The target is pyridoxamine 5'-phosphate oxidase from Pseudomonadota.

Target sequence: MKDSAHQLPLLSGSAFSVSQAEDYLRDSVIPLRLACNDRGGFPLVAAHWYYYDQGYLWCVLHGESRVAQRLAEDGRCAFEIAGDKPPYLGVRGQGDAALLEGQAGPLLEKLLDRYLGRRDTRLGQWLLGRKDQELVLRIQPRWVTTWDYRQRMAG

Starting minibinder: QSSVEIAGRRANHAAVVLAQHYKDLGDFDVVVSVTRRERPDGITEFTVRAVDADGNILFEEVFESR

The predicted pose of the binder on its target:
Amino acid sequence: MKDSAHQLPLLSGSAFSVSQAEDYLRDSVIPLRLACNDRGGFPLVAAHWYYYDQGYLWCVLHGESRVAQRLAEDGRCAFEIAGDKPPYLGVRGQGDAALLEGQAGPLLEKLLDRYLGRRDTRLGQWLLGRKDQELVLRIQPRWVTTWDYRQRMAG
Amino acid sequence: QSSVEIAGRRANHAAVVLAQHYKDLGDFDVVVSVTRRERPDGITEFTVRAVDADGNILFEEVFESR
Repeated sequence: MKDSAHQLPLLSGSAFSVSQAEDYLRDSVIPLRLACNDRGGFPLVAAHWYYYDQGYLWCVLHGESRVAQRLAEDGRCAFEIAGDKPPYLGVRGQGDAALLEGQAGPLLEKLLDRYLGRRDTRLGQWLLGRKDQELVLRIQPRWVTTWDYRQRMAG
Repeated sequence: QSSVEIAGRRANHAAVVLAQHYKDLGDFDVVVSVTRRERPDGITEFTVRAVDADGNILFEEVFESR
């Protein structure tokens, strides 16, 4: 094992330890906000269900979407996972996206379990029935930072 | 979390993905909604619905507080 692509590249000074950041990413069901570089250098932002595993963030997205088109040309992206209700804490970073054909089905099943609690919903069957139109989006974080305003407001 | 909060959260997650699907295809005329109804037996229903510009229901699912 030459390097550890499984290590979350957490910046020093983050509110979380690496273990806490990974637990947040595994446990949170807040959709990821993804930003990519669009025409004229303006960002395009979209929401995606995500799955965190082995240092990567995993999403599915439609192969014909503008986000997929832009990421195929420029894989640099940013992301944030944070709620808008207490507790006020979250994770954000920048990374490199790769679009992978095939294997959208197994990832989609994991996302359905995670976000809907089961796969046998009508939405689950609808999404699984169109899995051949989906790409796997793999985001490799270049850096991640976290915040936790509970600590600054405790007391 | 209560079973009502879980069902509502799952309905909202479903609505996010459903809405993103139509936006990804450039179909900005599809309206995705989540509506809530209390049943006489105490179950709360959250209905996720996608409706096109002509009023056709393209997708519908109910999430129950159980």

All structures and binding effects here are computational predictions, not measurements.

What does p.Phe59Tyr do to the starting binder, our first template? Phe59, on the binder's third strand, rests against target Arg122, Leu123 and Trp126. The variant ranks worse. Tyrosine keeps the arginine and leucine but loses the tryptophan, and binder Val17 parts from target Leu127. The added hydroxyl probably fits this greasy patch poorly.

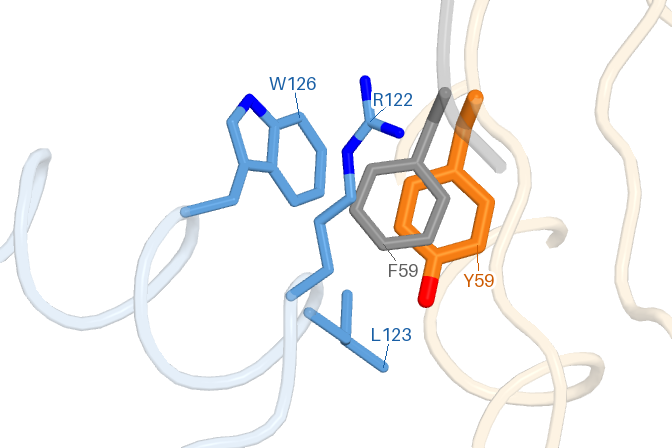
Close-up of p.Phe59Tyr with target Arg122, Leu123 and Trp126, the old side chain gray, the new one orange and the target blue. Dashes in these pictures mark polar contacts in a single prediction; the text goes by what most predictions agree on, which may be fewer bonds.

How does p.Glu61Tyr fare on the same strand? Glu61 lies against target Thr121 and Arg122 and hydrogen-bonds to the backbone of Arg122 and Leu123. The predicted effect is strongly negative, and no reliable pose emerges. Glutamate likely caps the exposed backbone NH groups where a target helix begins, a job tyrosine does poorly.

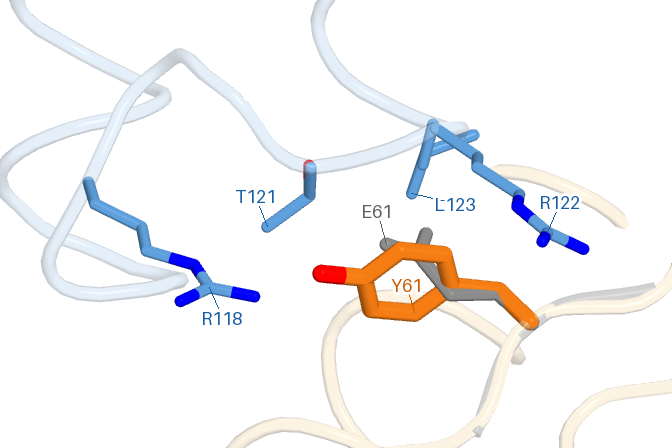
p.Glu61Tyr laid onto the template's pose, with target Arg118, Thr121, Arg122 and Leu123.

What happens with p.Phe59Ser, which replaces the ring lying on target Arg122, Leu123 and Trp126? It scores far below the template. The binder cannot be placed with confidence, perhaps because a small polar residue leaves that patch uncovered.

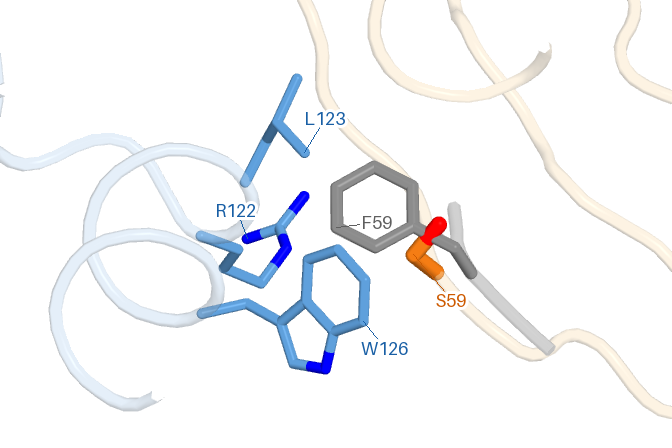
p.Phe59Ser beside target Arg122, Leu123 and Trp126.

What about p.Leu18Tyr, in the binder's helix? Leu18 leans on target Trp126. This round ranks much worse. Tyrosine meets target Leu123 instead, and binder His21 gains a hydrogen bond to target Arg130, among other new contacts. However, binder His13 loses its packing on target Val29 and its backbone bond to Trp49, and binder Val17 leaves target Leu127. The bulky ring may unseat the helix.

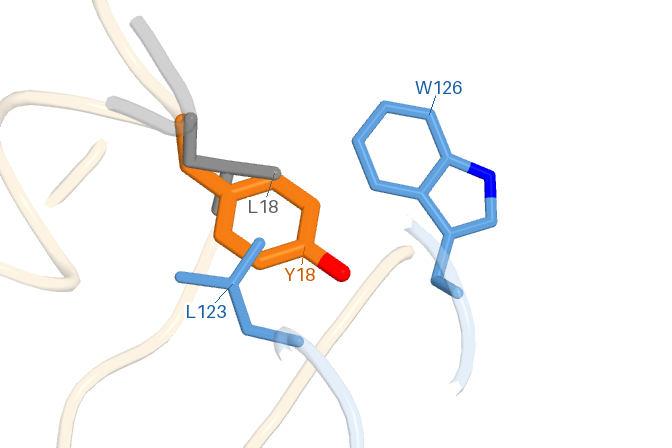
p.Leu18Tyr with target Leu123 and Trp126.

Where does p.Phe59Ala land, given that the original ring covers target Arg122, Leu123 and Trp126? It is predicted to be very harmful. Alanine makes no lasting contact, and despite some new packing elsewhere, binder Arg10 and His13 lose hydrogen bonds to target Leu116 and Trp49, respectively. The position appears to need size as well as nonpolar character.

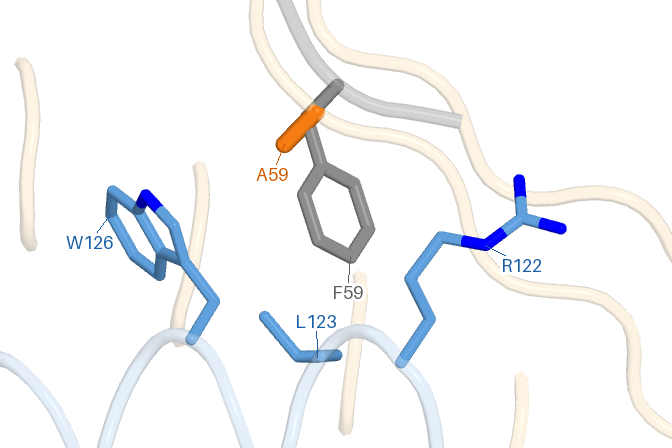
p.Phe59Ala near target Arg122, Leu123 and Trp126.

What is the effect of p.Ala14Ser? This helix alanine only brushes target Trp49, Leu116 and Leu123. The change is expected to hurt. Serine brushes the same residues, but binder His13 loses its backbone bond to target Trp49, and binder Phe63 comes off target Leu116. A hydroxyl is probably unwelcome among such hydrophobic neighbors.

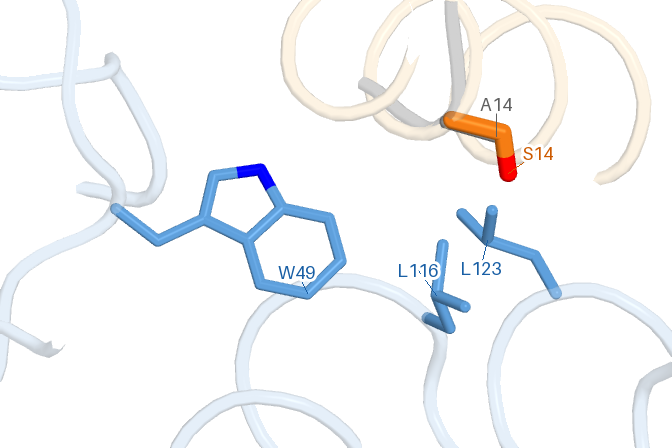
p.Ala14Ser among target Trp49, Leu116 and Leu123.

How does p.Arg9Gln compare? Arg9, early in the binder's helix, sits against Val29 in a target loop. The variant ranks better and becomes the template. Glutamine merely grazes the valine, so the contacts do not explain the gain, though shedding a positive charge beside a nonpolar residue could contribute.

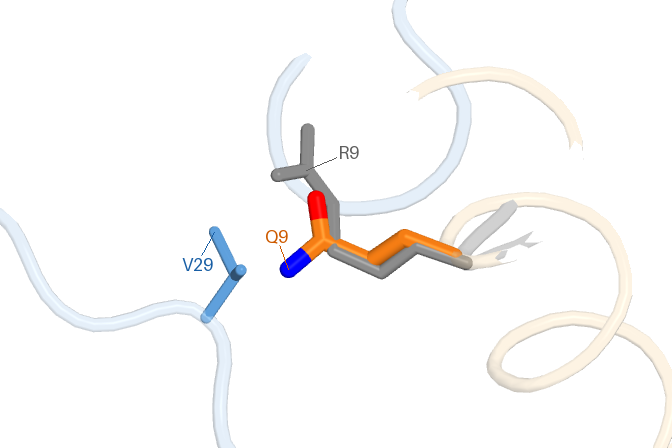
p.Arg9Gln next to target Val29.

What follows from p.Leu18Met, at the leucine that contacts target Trp126? The predicted effect is sharply negative. Methionine keeps Trp126 and adds target Leu123, but binder Val17 loses target Leu127, as it did with tyrosine here. Both replacements are longer than leucine and may disturb how the helix sits.

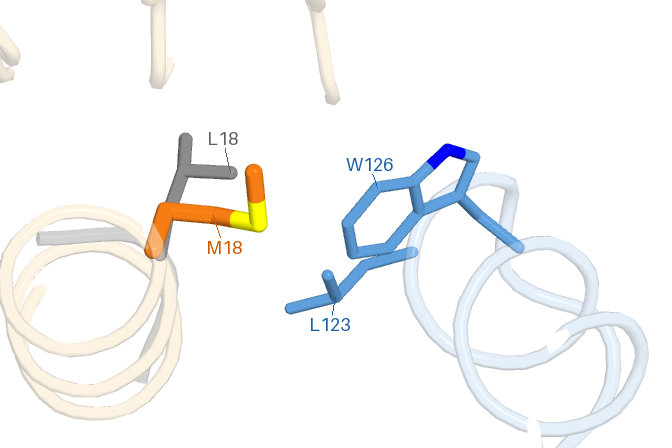
p.Leu18Met with target Leu123 and Trp126.

What does p.Asp24Gly do near the end of the helix, where the aspartate touches target Ser65? It is predicted to be helpful and is carried forward. Glycine forms a backbone-to-backbone hydrogen bond with target Arg66. Binder Val16, Leu18 and Gln20 also gain contacts with target Ala47, Leu123 and Ala46, respectively. Removing the side chain seems to let the helix settle closer.

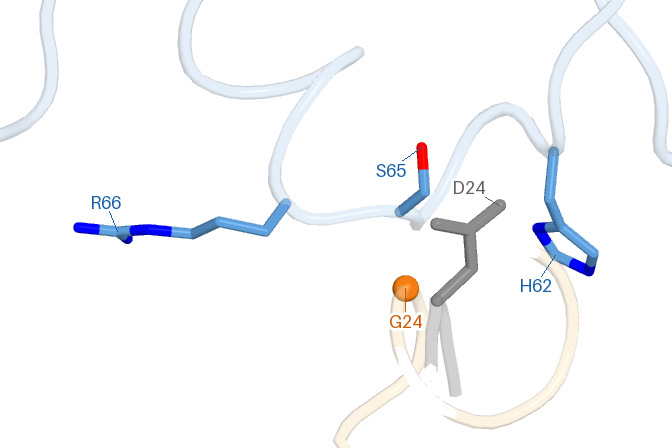
p.Asp24Gly with target His62, Ser65 and Arg66.

How does the helix respond to p.Val17Pro? Val17 nestles against target Trp49 and Leu127. The change is predicted to be harmless but no gain, so the template stays. Proline keeps both contacts. Binder Val16 picks up target His48 and Trp49, while binder His13 stops packing on Trp49 and binder Leu18 leaves target Leu123. These shifts may cancel, although proline usually strains a helix.

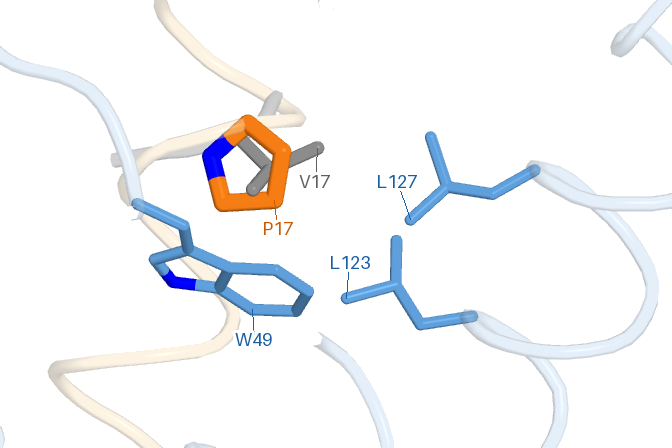
p.Val17Pro with target Trp49, Leu123 and Leu127.

And p.Val17Trp, replacing the same valine between target Trp49 and Leu127? This scores above the template and takes its place. Tryptophan keeps both partners and also reaches target Val60, Leu108 and Leu123, while binder Leu18 gives up Leu123. The large ring apparently fills a hydrophobic pocket that valine only partly occupied.

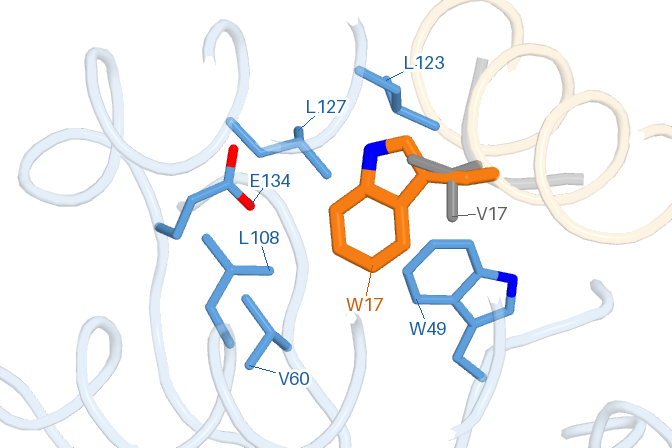
p.Val17Trp with target Trp49, Val60, Leu108, Leu123, Leu127 and Glu134.

What comes of p.Gln20Gly? This helix glutamine only skims target Ala47, His48 and Val60. The predicted effect is about neutral, and the change is not kept. Glycine has no stable partner, and binder Leu18 regains target Leu123. The glutamine side chain probably contributes little.

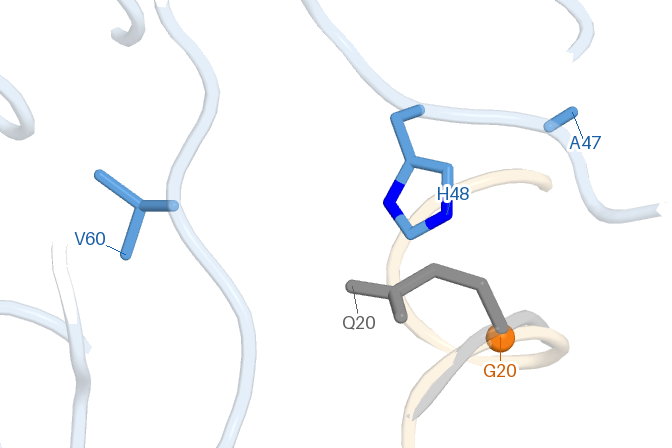
p.Gln20Gly near target Ala47, His48 and Val60.

How does p.His13Asn turn out? His13, in the helix, lies among target Val29, Pro31, Trp49 and Tyr115. It hydrogen-bonds to the backbone of Val29 and Tyr115, and its own backbone bonds to Trp49. The variant ranks worse. Asparagine preserves those bonds but no longer packs against Val29 or Pro31. Some packing appears elsewhere, yet binder Arg10 loses its bond to target Leu116. The histidine ring seems to matter for its shape as well as its polarity.

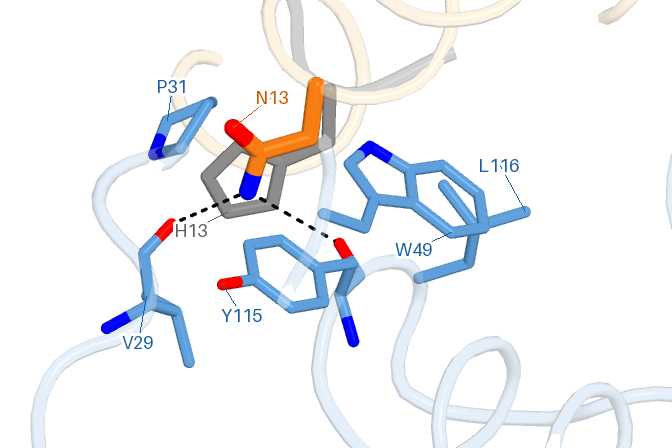
p.His13Asn with target Val29, Pro31, Trp49, Tyr115 and Leu116.

What does p.Glu61Arg bring, in place of the glutamate that touches target Thr121 and bonds to the backbone of Arg122 and Leu123? It is expected to hurt badly, and the model finds no dependable pose. Arginine cannot accept those hydrogen bonds, and its charge may be repelled by target Arg122.

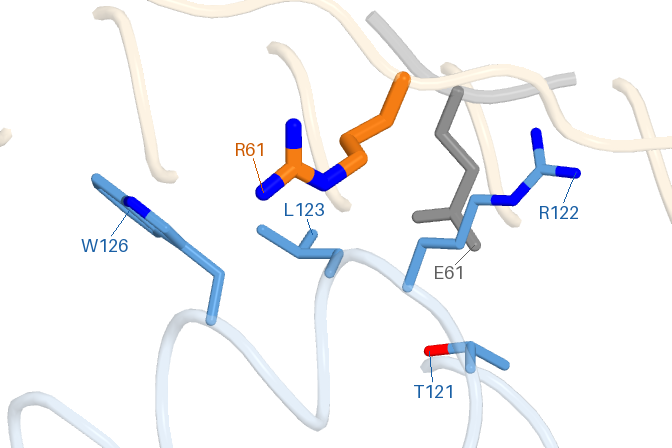
p.Glu61Arg with target Thr121, Arg122, Leu123 and Trp126.

What about p.Glu61Leu, at that same contact with target Thr121, Arg122 and Leu123? It scores below the template. Leucine rests on Arg122 and Leu123 without hydrogen bonds, while binder Val16 and Trp17 lose target Ala47 and Leu108, respectively. Nonpolar contact seems to preserve the pose but only partly replace the cap.

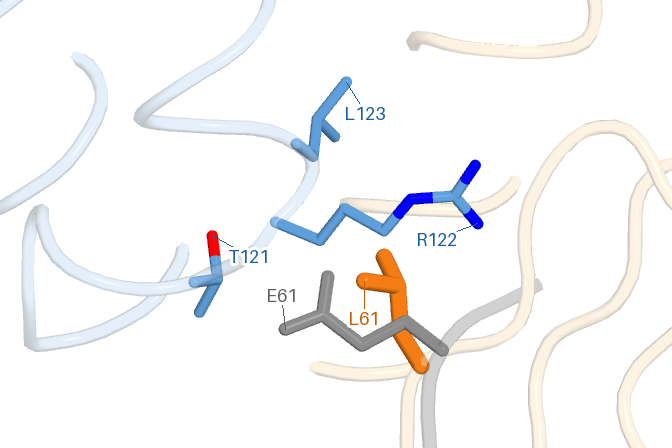
p.Glu61Leu with target Thr121, Arg122 and Leu123.

Where does p.Trp17Lys fall? The tryptophan spans target Trp49, Val60, Leu108, Leu123 and Leu127. The two designs rank about level, and tryptophan stays. Lysine lies along Trp49 and Leu127 and hydrogen-bonds to the backbone of Val60. Binder Leu18 and Gln20 gain target Leu123 and His48, respectively. The new bond and contacts may offset the lost ring.

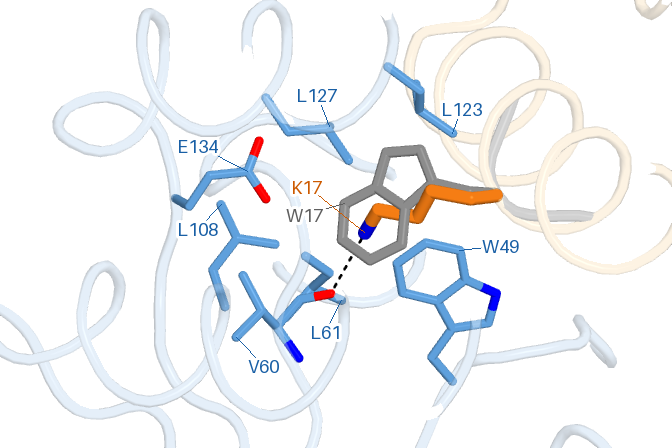
p.Trp17Lys with target Trp49, Val60, Leu61, Leu108, Leu123, Leu127 and Glu134.

What is the result of p.Glu61His, at the glutamate lying by target Thr121 and bonded to the backbone of Arg122 and Leu123? It ranks far worse. The pose shifts, and histidine meets target Leu116 instead. Binder Arg10 trades Leu116 for bonds to the backbone of target Arg114 and Tyr115, and binder His13 loses its backbone bond to target Trp49. Histidine apparently cannot anchor the strand as glutamate does.

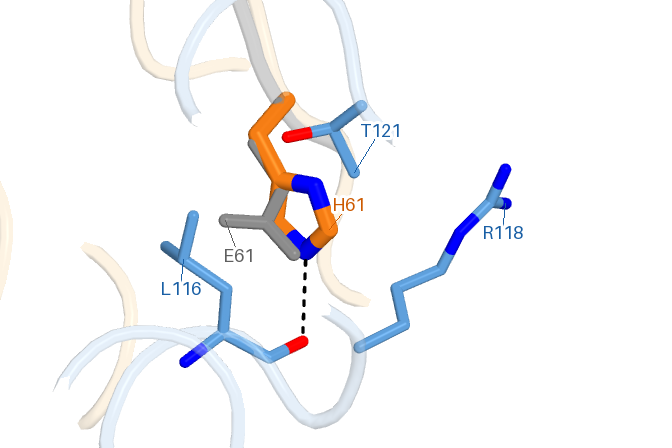
p.Glu61His with the template laid onto the variant's pose, beside target Leu116, Arg118 and Thr121.

How does p.Tyr22Met perform? This helix tyrosine makes only glancing contact with target Trp126. The change is predicted to be very harmful. Methionine has no persistent contact, but so small a loss hardly explains the drop. Tyrosine may help support the binder's own fold.

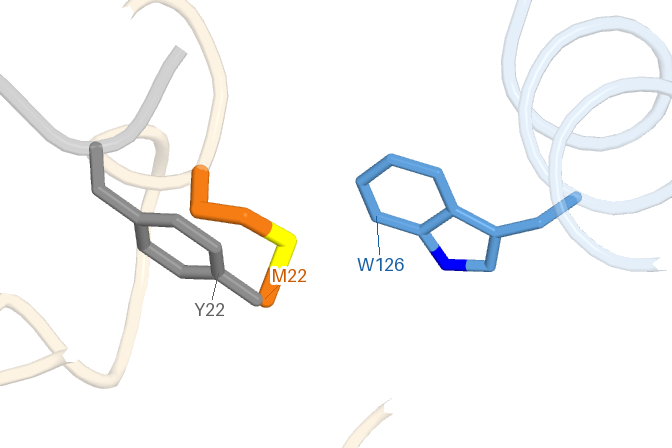
p.Tyr22Met near target Trp126.

What does p.Val62Tyr do on the third strand, where valine has no regular contact with the target? Its predicted effect is negative. Tyrosine makes none either, and binder Val16 loses target Ala47. Any cause is probably indirect, and the contacts leave it unclear.

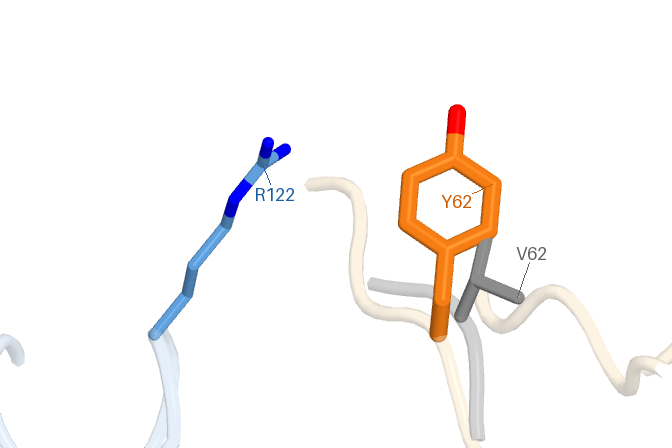
p.Val62Tyr with target Arg122.

The best design overall is the template carrying p.Arg9Gln/p.Asp24Gly/p.Val17Trp. It ranks far better than the start, and its interface is predicted with confidence.

Final sequence: QSSVEIAGQRANHAAVWLAQHYKGLGDFDVVVSVTRRERPDGITEFTVRAVDADGNILFEEVFESR

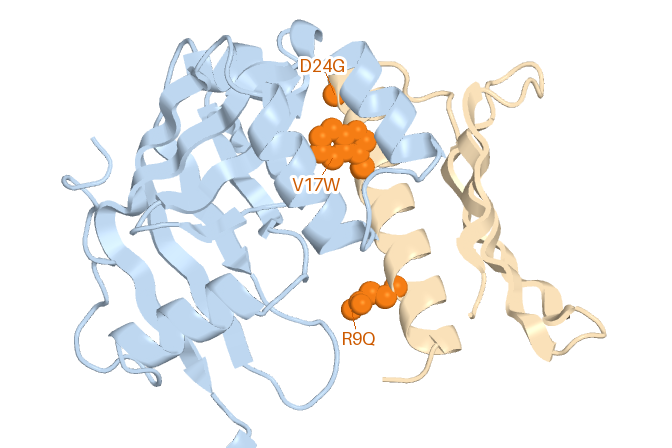
The whole final complex, with the target pale blue, the binder pale orange and the changed side chains as orange spheres.

The predictions favor a binder that holds the target with both a helix and a strand. On the strand, they favor Glu61 bonding to the backbone of target Arg122 and Leu123, and Phe59 covering those residues and Trp126. Every replacement tried at either position ranks lower. On the helix, they favor His13 for both packing and hydrogen bonding around target Val29 and Tyr115. Position 17 does best with a long side chain reaching toward target Val60, either tryptophan or lysine. Glycine at 24 suits a backbone bond to target Arg66, and glutamine is preferred to arginine at 9. Binder Arg10 and Phe63 contact target Leu116, though neither was varied.

The predictions argue against a hydroxyl at binder position 14, a longer residue than leucine at 18, and a small or hydroxyl-bearing one at 59. They also favor keeping Tyr22 and Val62, a reminder that a residue can matter while making little or no contact with the target.